# Editing an antibody Fv against a cyanobacterial toxin

The starting design is an antibody Fv that sits across a largely basic face of a toxin from Cyanobacteriota.

Target: MSQRYVIAIQASRDIESIADYLANNSGFDAADRFTINLTKKFRKLTRFPNIGRRRDELSSGLRSLPFETYLIFYRSTSEEIEIARVVNGYQDLEAFRTYALTEDPK

Starting design: VH: QVQLVQSGAEVKKPGSSVKVSCKASGYTFTKYAISWVRQAPGQGLEWIGGIDVPDDDTNYNAKFQGRVTITVDKSTTTAYMELSSLRSEDTAVYFCARSDPSDGAYYFDVWGQGTTVTVSS VL: DIQMTQSPSSLSASVGDRVTITCKASQSIFDDLAWYQQKPGKAPKFLIYAASNLASGVPDRFSGSGSGTDFTLTISSLQPEDFATYFCQQYLVFPLTFGQGTKLEIK

The predicted pose of the binder on its target:
Amino acid sequence: MSQRYVIAIQASRDIESIADYLANNSGFDAADRFTINLTKKFRKLTRFPNIGRRRDELSSGLRSLPFETYLIFYRSTSEEIEIARVVNGYQDLEAFRTYALTEDPK
Amino acid sequence: QVQLVQSGAEVKKPGSSVKVSCKASGYTFTKYAISWVRQAPGQGLEWIGGIDVPDDDTNYNAKFQGRVTITVDKSTTTAYMELSSLRSEDTAVYFCARSDPSDGAYYFDVWGQGTTVTVSS
Amino acid sequence: DIQMTQSPSSLSASVGDRVTITCKASQSIFDDLAWYQQKPGKAPKFLIYAASNLASGVPDRFSGSGSGTDFTLTISSLQPEDFATYFCQQYLVFPLTFGQGTKLEIK
Repeated sequence: MSQRYVIAIQASRDIESIADYLANNSGFDAADRFTINLTKKFRKLTRFPNIGRRRDELSSGLRSLPFETYLIFYRSTSEEIEIARVVNGYQDLEAFRTYALTEDPK
Repeated sequence: QVQLVQSGAEVKKPGSSVKVSCKASGYTFTKYAISWVRQAPGQGLEWIGGIDVPDDDTNYNAKFQGRVTITVDKSTTTAYMELSSLRSEDTAVYFCARSDPSDGAYYFDVWGQGTTVTVSS
Repeated sequence: DIQMTQSPSSLSASVGDRVTITCKASQSIFDDLAWYQQKPGKAPKFLIYAASNLASGVPDRFSGSGSGTDFTLTISSLQPEDFATYFCQQYLVFPLTFGQGTKLEIK
């Protein structure tokens, strides 16, 4: 059923921040590989929307998928995958409970 | 009966490569993931990497990136791990282990019997 | 990497004792924790997933608890066949990491 993905505004900012960090600290090739491989994972989610661990304790309907040292937070509906956040997996994820992993306001 | 059966012990020289096989049976091979975990003598367990069989998606421990290749042959329901540029500290028992990648469940419910790889001059 | 630290490294206990082994994660892993039992010369045996759920066929004298960073494995009444080394493992992020092990010796 899910055949496409969309990237929420905060996830787009997350991805840009990580790519900028990698470019500055590991070179543009590292940032390019990150972006290419991350996009492959987003496409995988459209094929296997339930592969991520349920994270309803953080926000209803949320799932997380590990990718390298990062976590992809997403939601799945019958029509699309929404990429909610992409965060460093080695940070205190409990601090995300209050508002960081909710859907963007419209 | 769900089972993972590994190839036999290997004795290798430094600088060479080893390829260990893991034959799966008793379940739908293409619905699960296979990981490789090693244990040096008297040491704990170290995850090397794994492959999600449904789409051949691999994940490697950065310690081994560039030296390890994990593959599957779906027609023979067999996973392989090849480790190159062997050194004495690669001496260990190598296990394959199954996990269900659904729901992020990367814990290992079935293990192979282990393959001893000895690297010595 | 998320470091998993087990305590104690080893212990001796008698048949019938209640035994508790702890596992501490270097950061929150929610409940993404598994426990394994390994006997000498054997592959690890799966015991517990999601911190507290027993695997099929595991005796109910085994139990797991905890969330976040602090986890415990408890054997309520130790049996002779429980002599083994026990490992915890996190599966929140890659690389997947194990605790260093707790060796349980039975007298």

Structures and binding changes alike come from computation, not experiment. Binder residues carry H: or L: for the heavy or light chain, target residues have no prefix, and numbering is sequential along each chain.

CDR-H2 aspartates pair with K41 and K44, while CDR-H3 hydrogen-bonds to the backbone of N50 and I51. CDR-L1 meets R53 and R55, and CDR-L3 rests against P66, L71 and Y90. This design is the first template, the running best on which edits are made.

## Trial 1: H:D103T + L:F94N

H:D103 bonds to the N50 and R54 backbone and pairs with R63; L:F94 covers P66. The edits are predicted to weaken binding sharply. No reliable pose emerges, plausibly because a charged anchor and an aromatic contact disappear together.

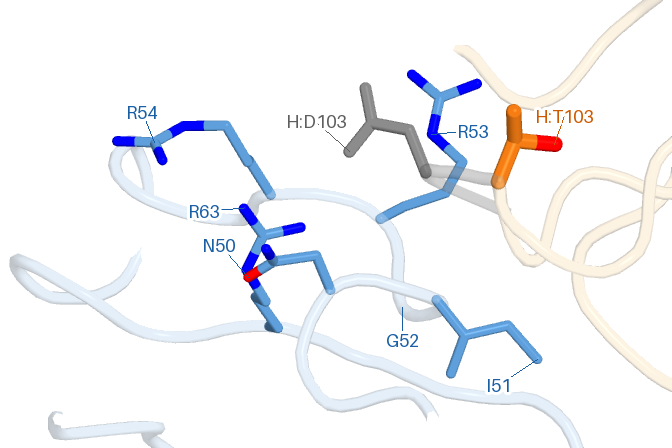
H:D103T near N50, R54 and R63, with the old side chain gray, the new orange and target residues blue. The close-ups each come from a single predicted structure, whose polar contacts are dashed; the description keeps to bonds found in a majority of the models.

## Trial 2: H:D103F + L:S28D + L:Y91H

H:D103 pairs with R63, L:S28 hydrogen-bonds to E94, and L:Y91 grazes R53. Introduce these edits and predicted binding declines steeply, leaving the placement uncertain. Losing the salt bridge and putting an acid beside E94 could both contribute.

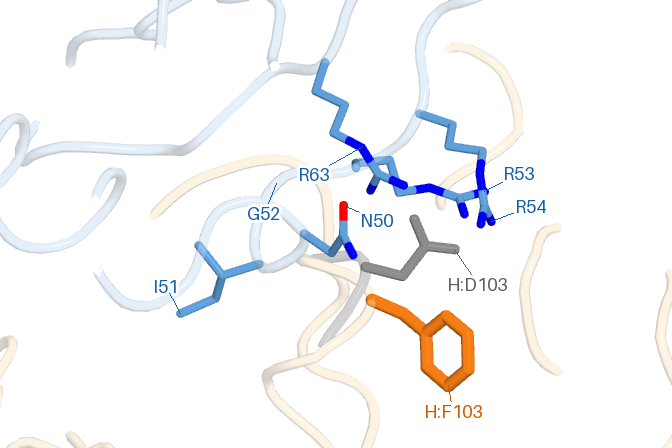
H:D103F overlaid on the template pose near N50, R54 and R63.

## Trial 3: H:S102G + H:G104E + L:L92P

H:S102 brushes N50 and I51, H:G104 bonds backbone to backbone with I51, and L:L92 contacts L71. With these substitutions, binding is expected to weaken greatly. The pose is unresolved; glutamate may crowd the target loop, and proline may distort CDR-L3.

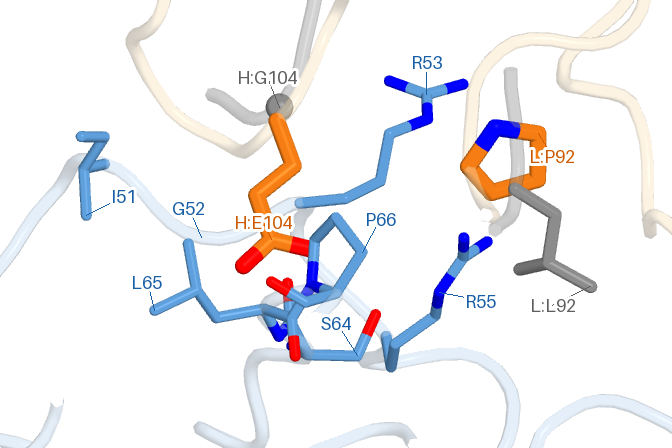
H:G104E + L:L92P overlaid on the template pose near I51, R53 and P66.

## Trial 4: H:D103Q + L:D32W + L:F94V

H:D103 pairs with R63, L:D32 bridges R53 and R55, and L:F94 covers P66. The computed verdict is strongly unfavorable, with no dependable pose. Removing two acids from an arginine-rich surface is a likely cause.

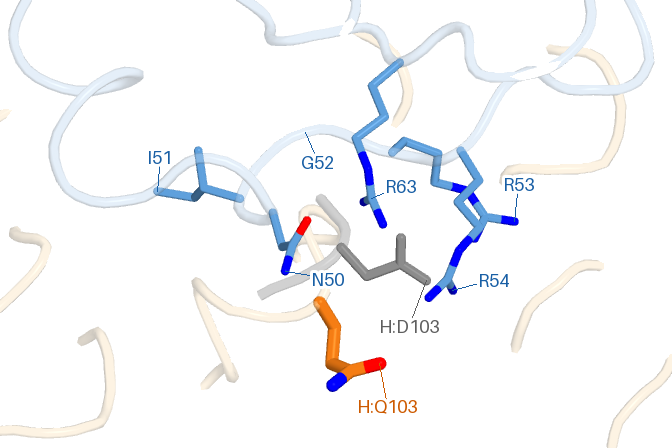
H:D103Q overlaid on the template pose near N50, R54 and R63.

## Trial 5: H:D52N + H:N59R + H:G104F

H:D52 pairs with K44, H:N59 skims K41, and H:G104 bonds to I51. Calculations indicate that the edits heavily disfavor complex formation. No clear pose forms, perhaps because CDR-H2 becomes more positive beside lysines while phenylalanine crowds the backbone contact.

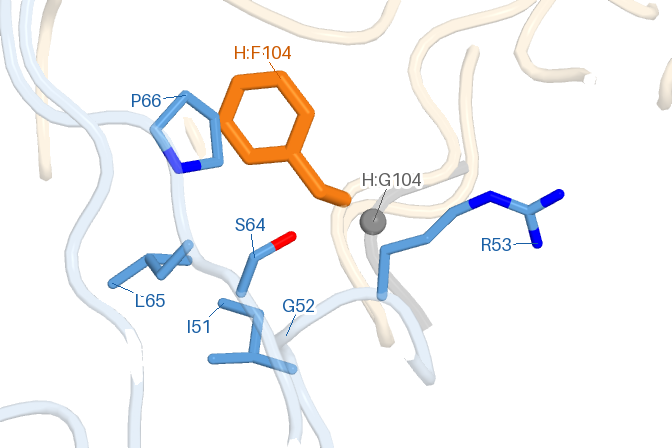
H:G104F overlaid on the template pose near I51, G52 and P66.

## Trial 6: H:A33G + H:P101I

H:A33 makes no lasting target contact, and H:P101 only grazes I51. The pair strengthens predicted binding and becomes the template.

H:I101 now packs against I51, H:D55 gains a salt bridge to R47, and H:Y106 meets P66. Replacing proline may free the loop while adding hydrophobic contact. H:G33 stays off the target, though it could help indirectly.

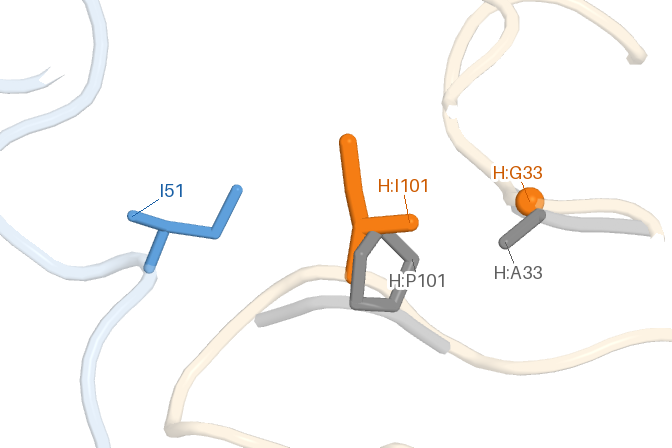
H:P101I + H:A33G, shown with I51.

## Trial 7: L:F30E + L:D32E

L:F30 lies against R55, L58, L93 and R97, while L:D32 bridges R53 and R55. Make both glutamate and predicted binding drops steeply, without a trustworthy pose. Extra charge probably cannot replace the ring's packing, and the longer acid may fit the arginines poorly.

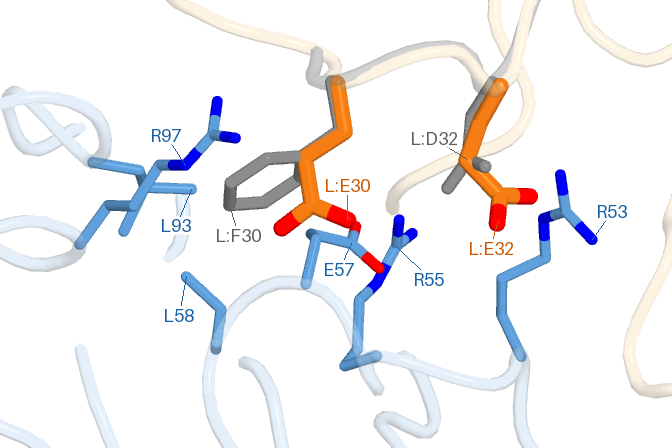
L:F30E + L:D32E overlaid on the template pose near R53, R55, L58 and L93.

## Trial 8: H:I101M + L:L92M + L:F94W

The outgoing side chains contact I51, L71 and P66, respectively. If these edits are introduced, binding is expected to improve, and all three enter the template.

L:W94 keeps the backbone bond to Y90, adds a hydrogen bond to the P66 backbone, and spreads over P66, F67 and E68. L:M92 turns to L93, H:M101 only brushes K44 and I51, and H:D55 loses R47. The indole, broader than phenyl and able to donate a hydrogen bond, plausibly helps, but its share is not isolated.

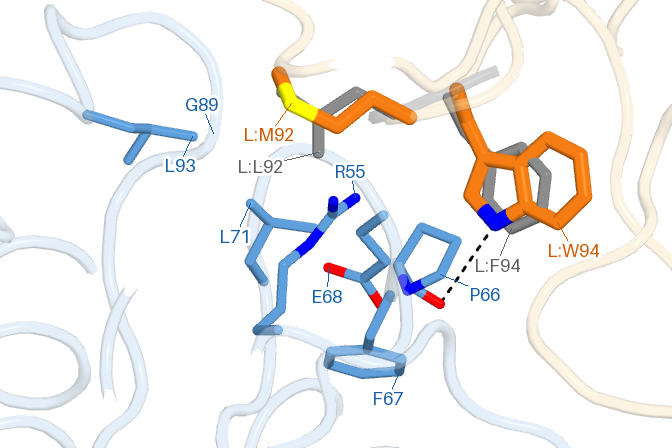
L:F94W + L:L92M with P66, F67, E68, L71 and L93.

## Trial 9: H:S99Y + H:D100E + L:M92L

Neither H:S99 nor H:D100 steadily touches the target; L:M92 contacts L93. The predicted effect is favorable, and this variant becomes the template.

The restored L:L92 returns to L71, H:M101 settles against F48, and H:D103 loses its R63 bridge. H:Y99 and H:E100 still make no steady contact. They may reshape CDR-H3, but the contacts do not clearly explain the gain.

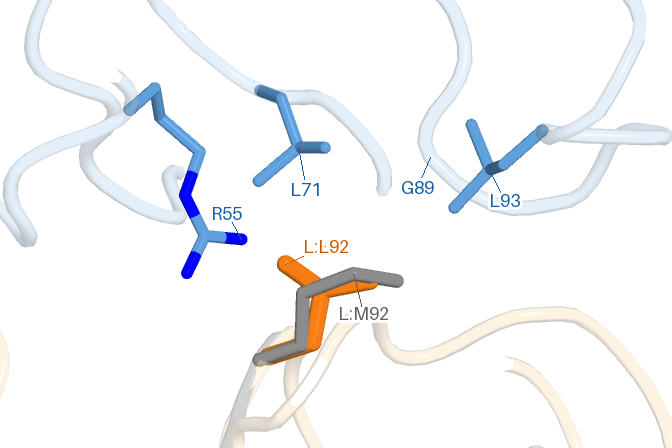
L:M92L with R55, L71, G89 and L93.

## Trial 10: L:F30E + L:D32E + L:W94F

L:F30 covers R55, L58 and L93, L:D32 bridges R53 and R55, and L:W94 holds P66 and F67. In the calculations, these edits strongly disfavor the complex and leave its geometry uncertain. The glutamate pair already did this in trial 7, so the cost of removing tryptophan cannot be read here.

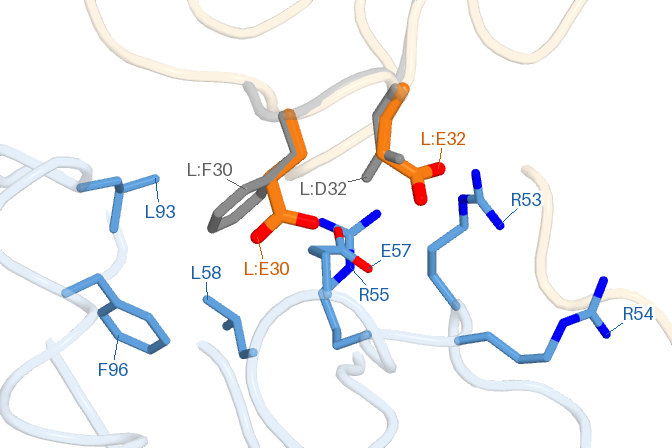
L:F30E + L:D32E overlaid on the template pose near R53, R55 and L93.

## Trial 11: H:S102L + H:G104T + L:W94L

H:S102 skims N50 and I51, H:G104 bonds to I51, and L:W94 engages P66 and F67. The combination weakens predicted binding.

H:L102 remains peripheral, and H:T104 loses the I51 bond. L:L94 retains P66 packing and the Y90 bond but gives up F67 and the P66 hydrogen bond. These losses apparently outweigh H:D103 regaining R63 and L:L92 reaching L93.

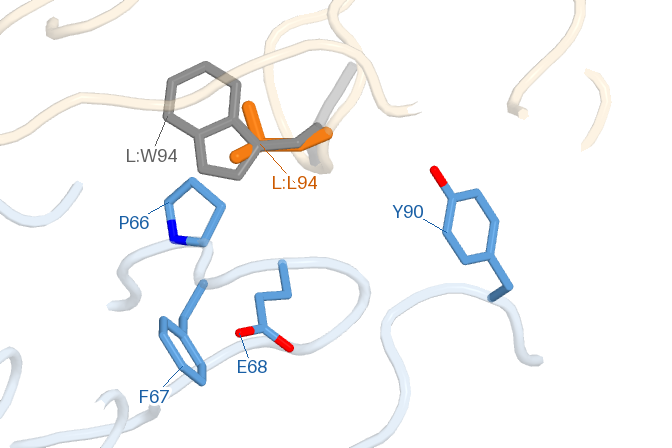
L:W94L with P66, F67, E68 and Y90.

## Trial 12: L:F30W + L:D32T + L:Y91I

L:F30 covers R55, L58 and L93, L:D32 pairs with R53 and R55, and L:Y91 grazes R53. Introduce the three edits and you get a large decline in predicted binding.

L:W30 adds F73, F96 and a hydrogen bond to E94, but L:T32 scarcely reaches the arginines, L:I91 loses contact, and L:W94 loses its P66 hydrogen bond. Extra packing seems unable to repay the missing salt bridges.

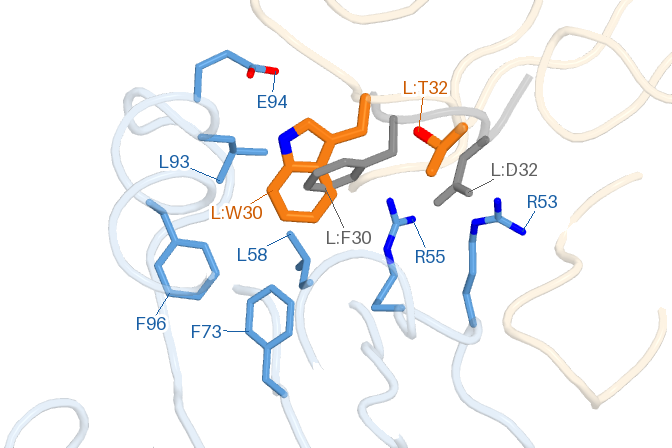
L:F30W + L:D32T with R53, R55, F73, E94 and F96.

## Trial 13: H:D52N + H:G104D + L:L92G

The original residues engage K44, I51 and L71, respectively. If they are replaced this way, binding is expected to weaken greatly.

The Fv adopts a different pose: H:N52 bonds to the N50 backbone, H:D104 pairs with K44, and the L:G92 backbone bonds to R47. These contacts probably reflect a poorer arrangement reached after the original anchors are lost.

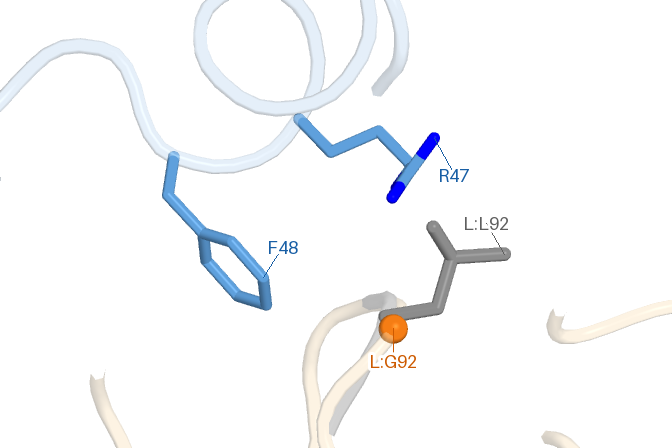
L:L92G near R47 and F48, with the template overlaid on the new pose.

## Trial 14: H:M101F + L:S28N + L:D32R

H:M101 rests on F48, L:S28 on L93, and L:D32 pairs with R53 and R55. The modelled effect is strongly unfavorable.

H:F101 contacts K44, F48 and I51, and L:N28 meets Y90, but L:R32 puts positive charge beside both arginines. The pose shifts, breaking the H:D57 bridge to K41 and the H:D103 bond to N50. Repulsion is a likely contributor.

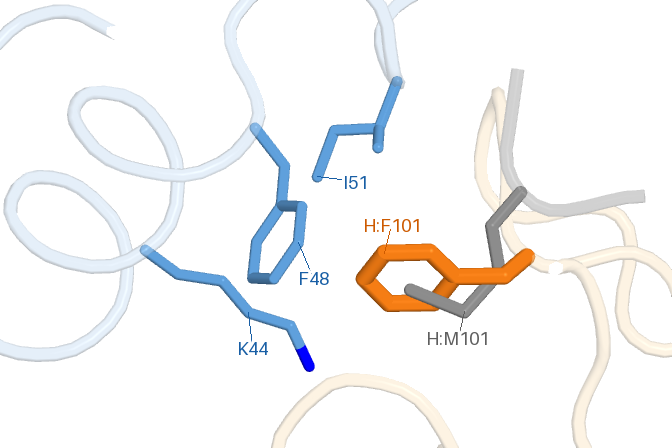
H:M101F with K44, F48 and I51.

## Trial 15: H:M101I + L:F30E + L:D32E

H:M101 contacts F48, while L:F30 and L:D32 together cover R53, R55, L58 and L93. Calculations indicate that the edits greatly disfavor binding, and no credible pose remains. Isoleucine was accommodated in trial 6, so suspicion again falls on the glutamate pair.

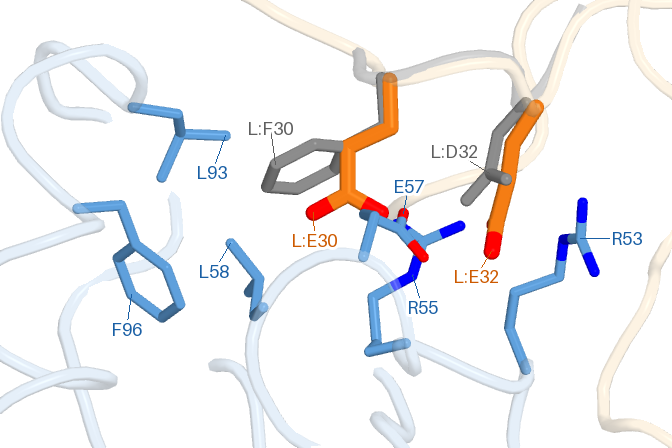
L:F30E + L:D32E overlaid on the template pose near R53, R55 and L58.

## What the target wants

The best design comes from trial 9 and is predicted to bind far better than the start. It carries H:A33G + H:S99Y + H:D100E + H:P101M + L:F94W.

Final design: VH: QVQLVQSGAEVKKPGSSVKVSCKASGYTFTKYGISWVRQAPGQGLEWIGGIDVPDDDTNYNAKFQGRVTITVDKSTTTAYMELSSLRSEDTAVYFCARYEMSDGAYYFDVWGQGTTVTVSS VL: DIQMTQSPSSLSASVGDRVTITCKASQSIFDDLAWYQQKPGKAPKFLIYAASNLASGVPDRFSGSGSGTDFTLTISSLQPEDFATYFCQQYLVWPLTFGQGTKLEIK

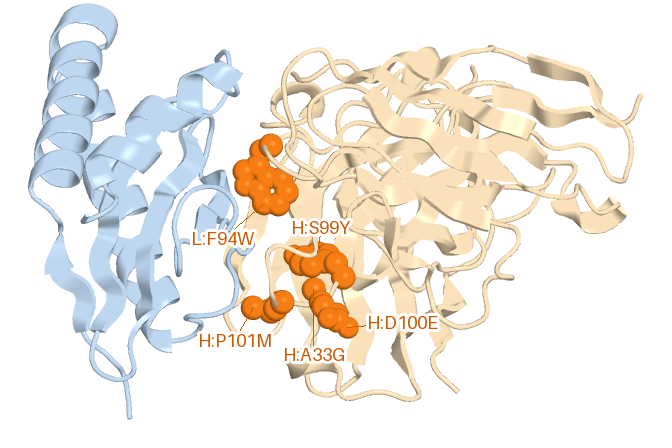
The final complex, with the target pale blue, the binder pale orange and side chains that differ from the start as orange spheres.

The predictions favor aspartates facing the basic residues: H:D52, H:D55 and H:D57 at the K41 and K44 patch, H:D103 at R53, and L:D31 and L:D32 at R53 and R55. Around them they favor hydrophobic packing, with H:M101 on F48, L:F30 on L58 and L93, L:L92 and L:V93 on L71, and L:W94 on P66 and F67. Glycine at H:104 appears to suit the close backbone approach to I51.

Because edits come in groups, individual preferences remain inferences. Still, the predictions argue against adding a side chain at H:104, removing the acid at H:103, replacing L:D32, or putting glutamates at both L:30 and L:32.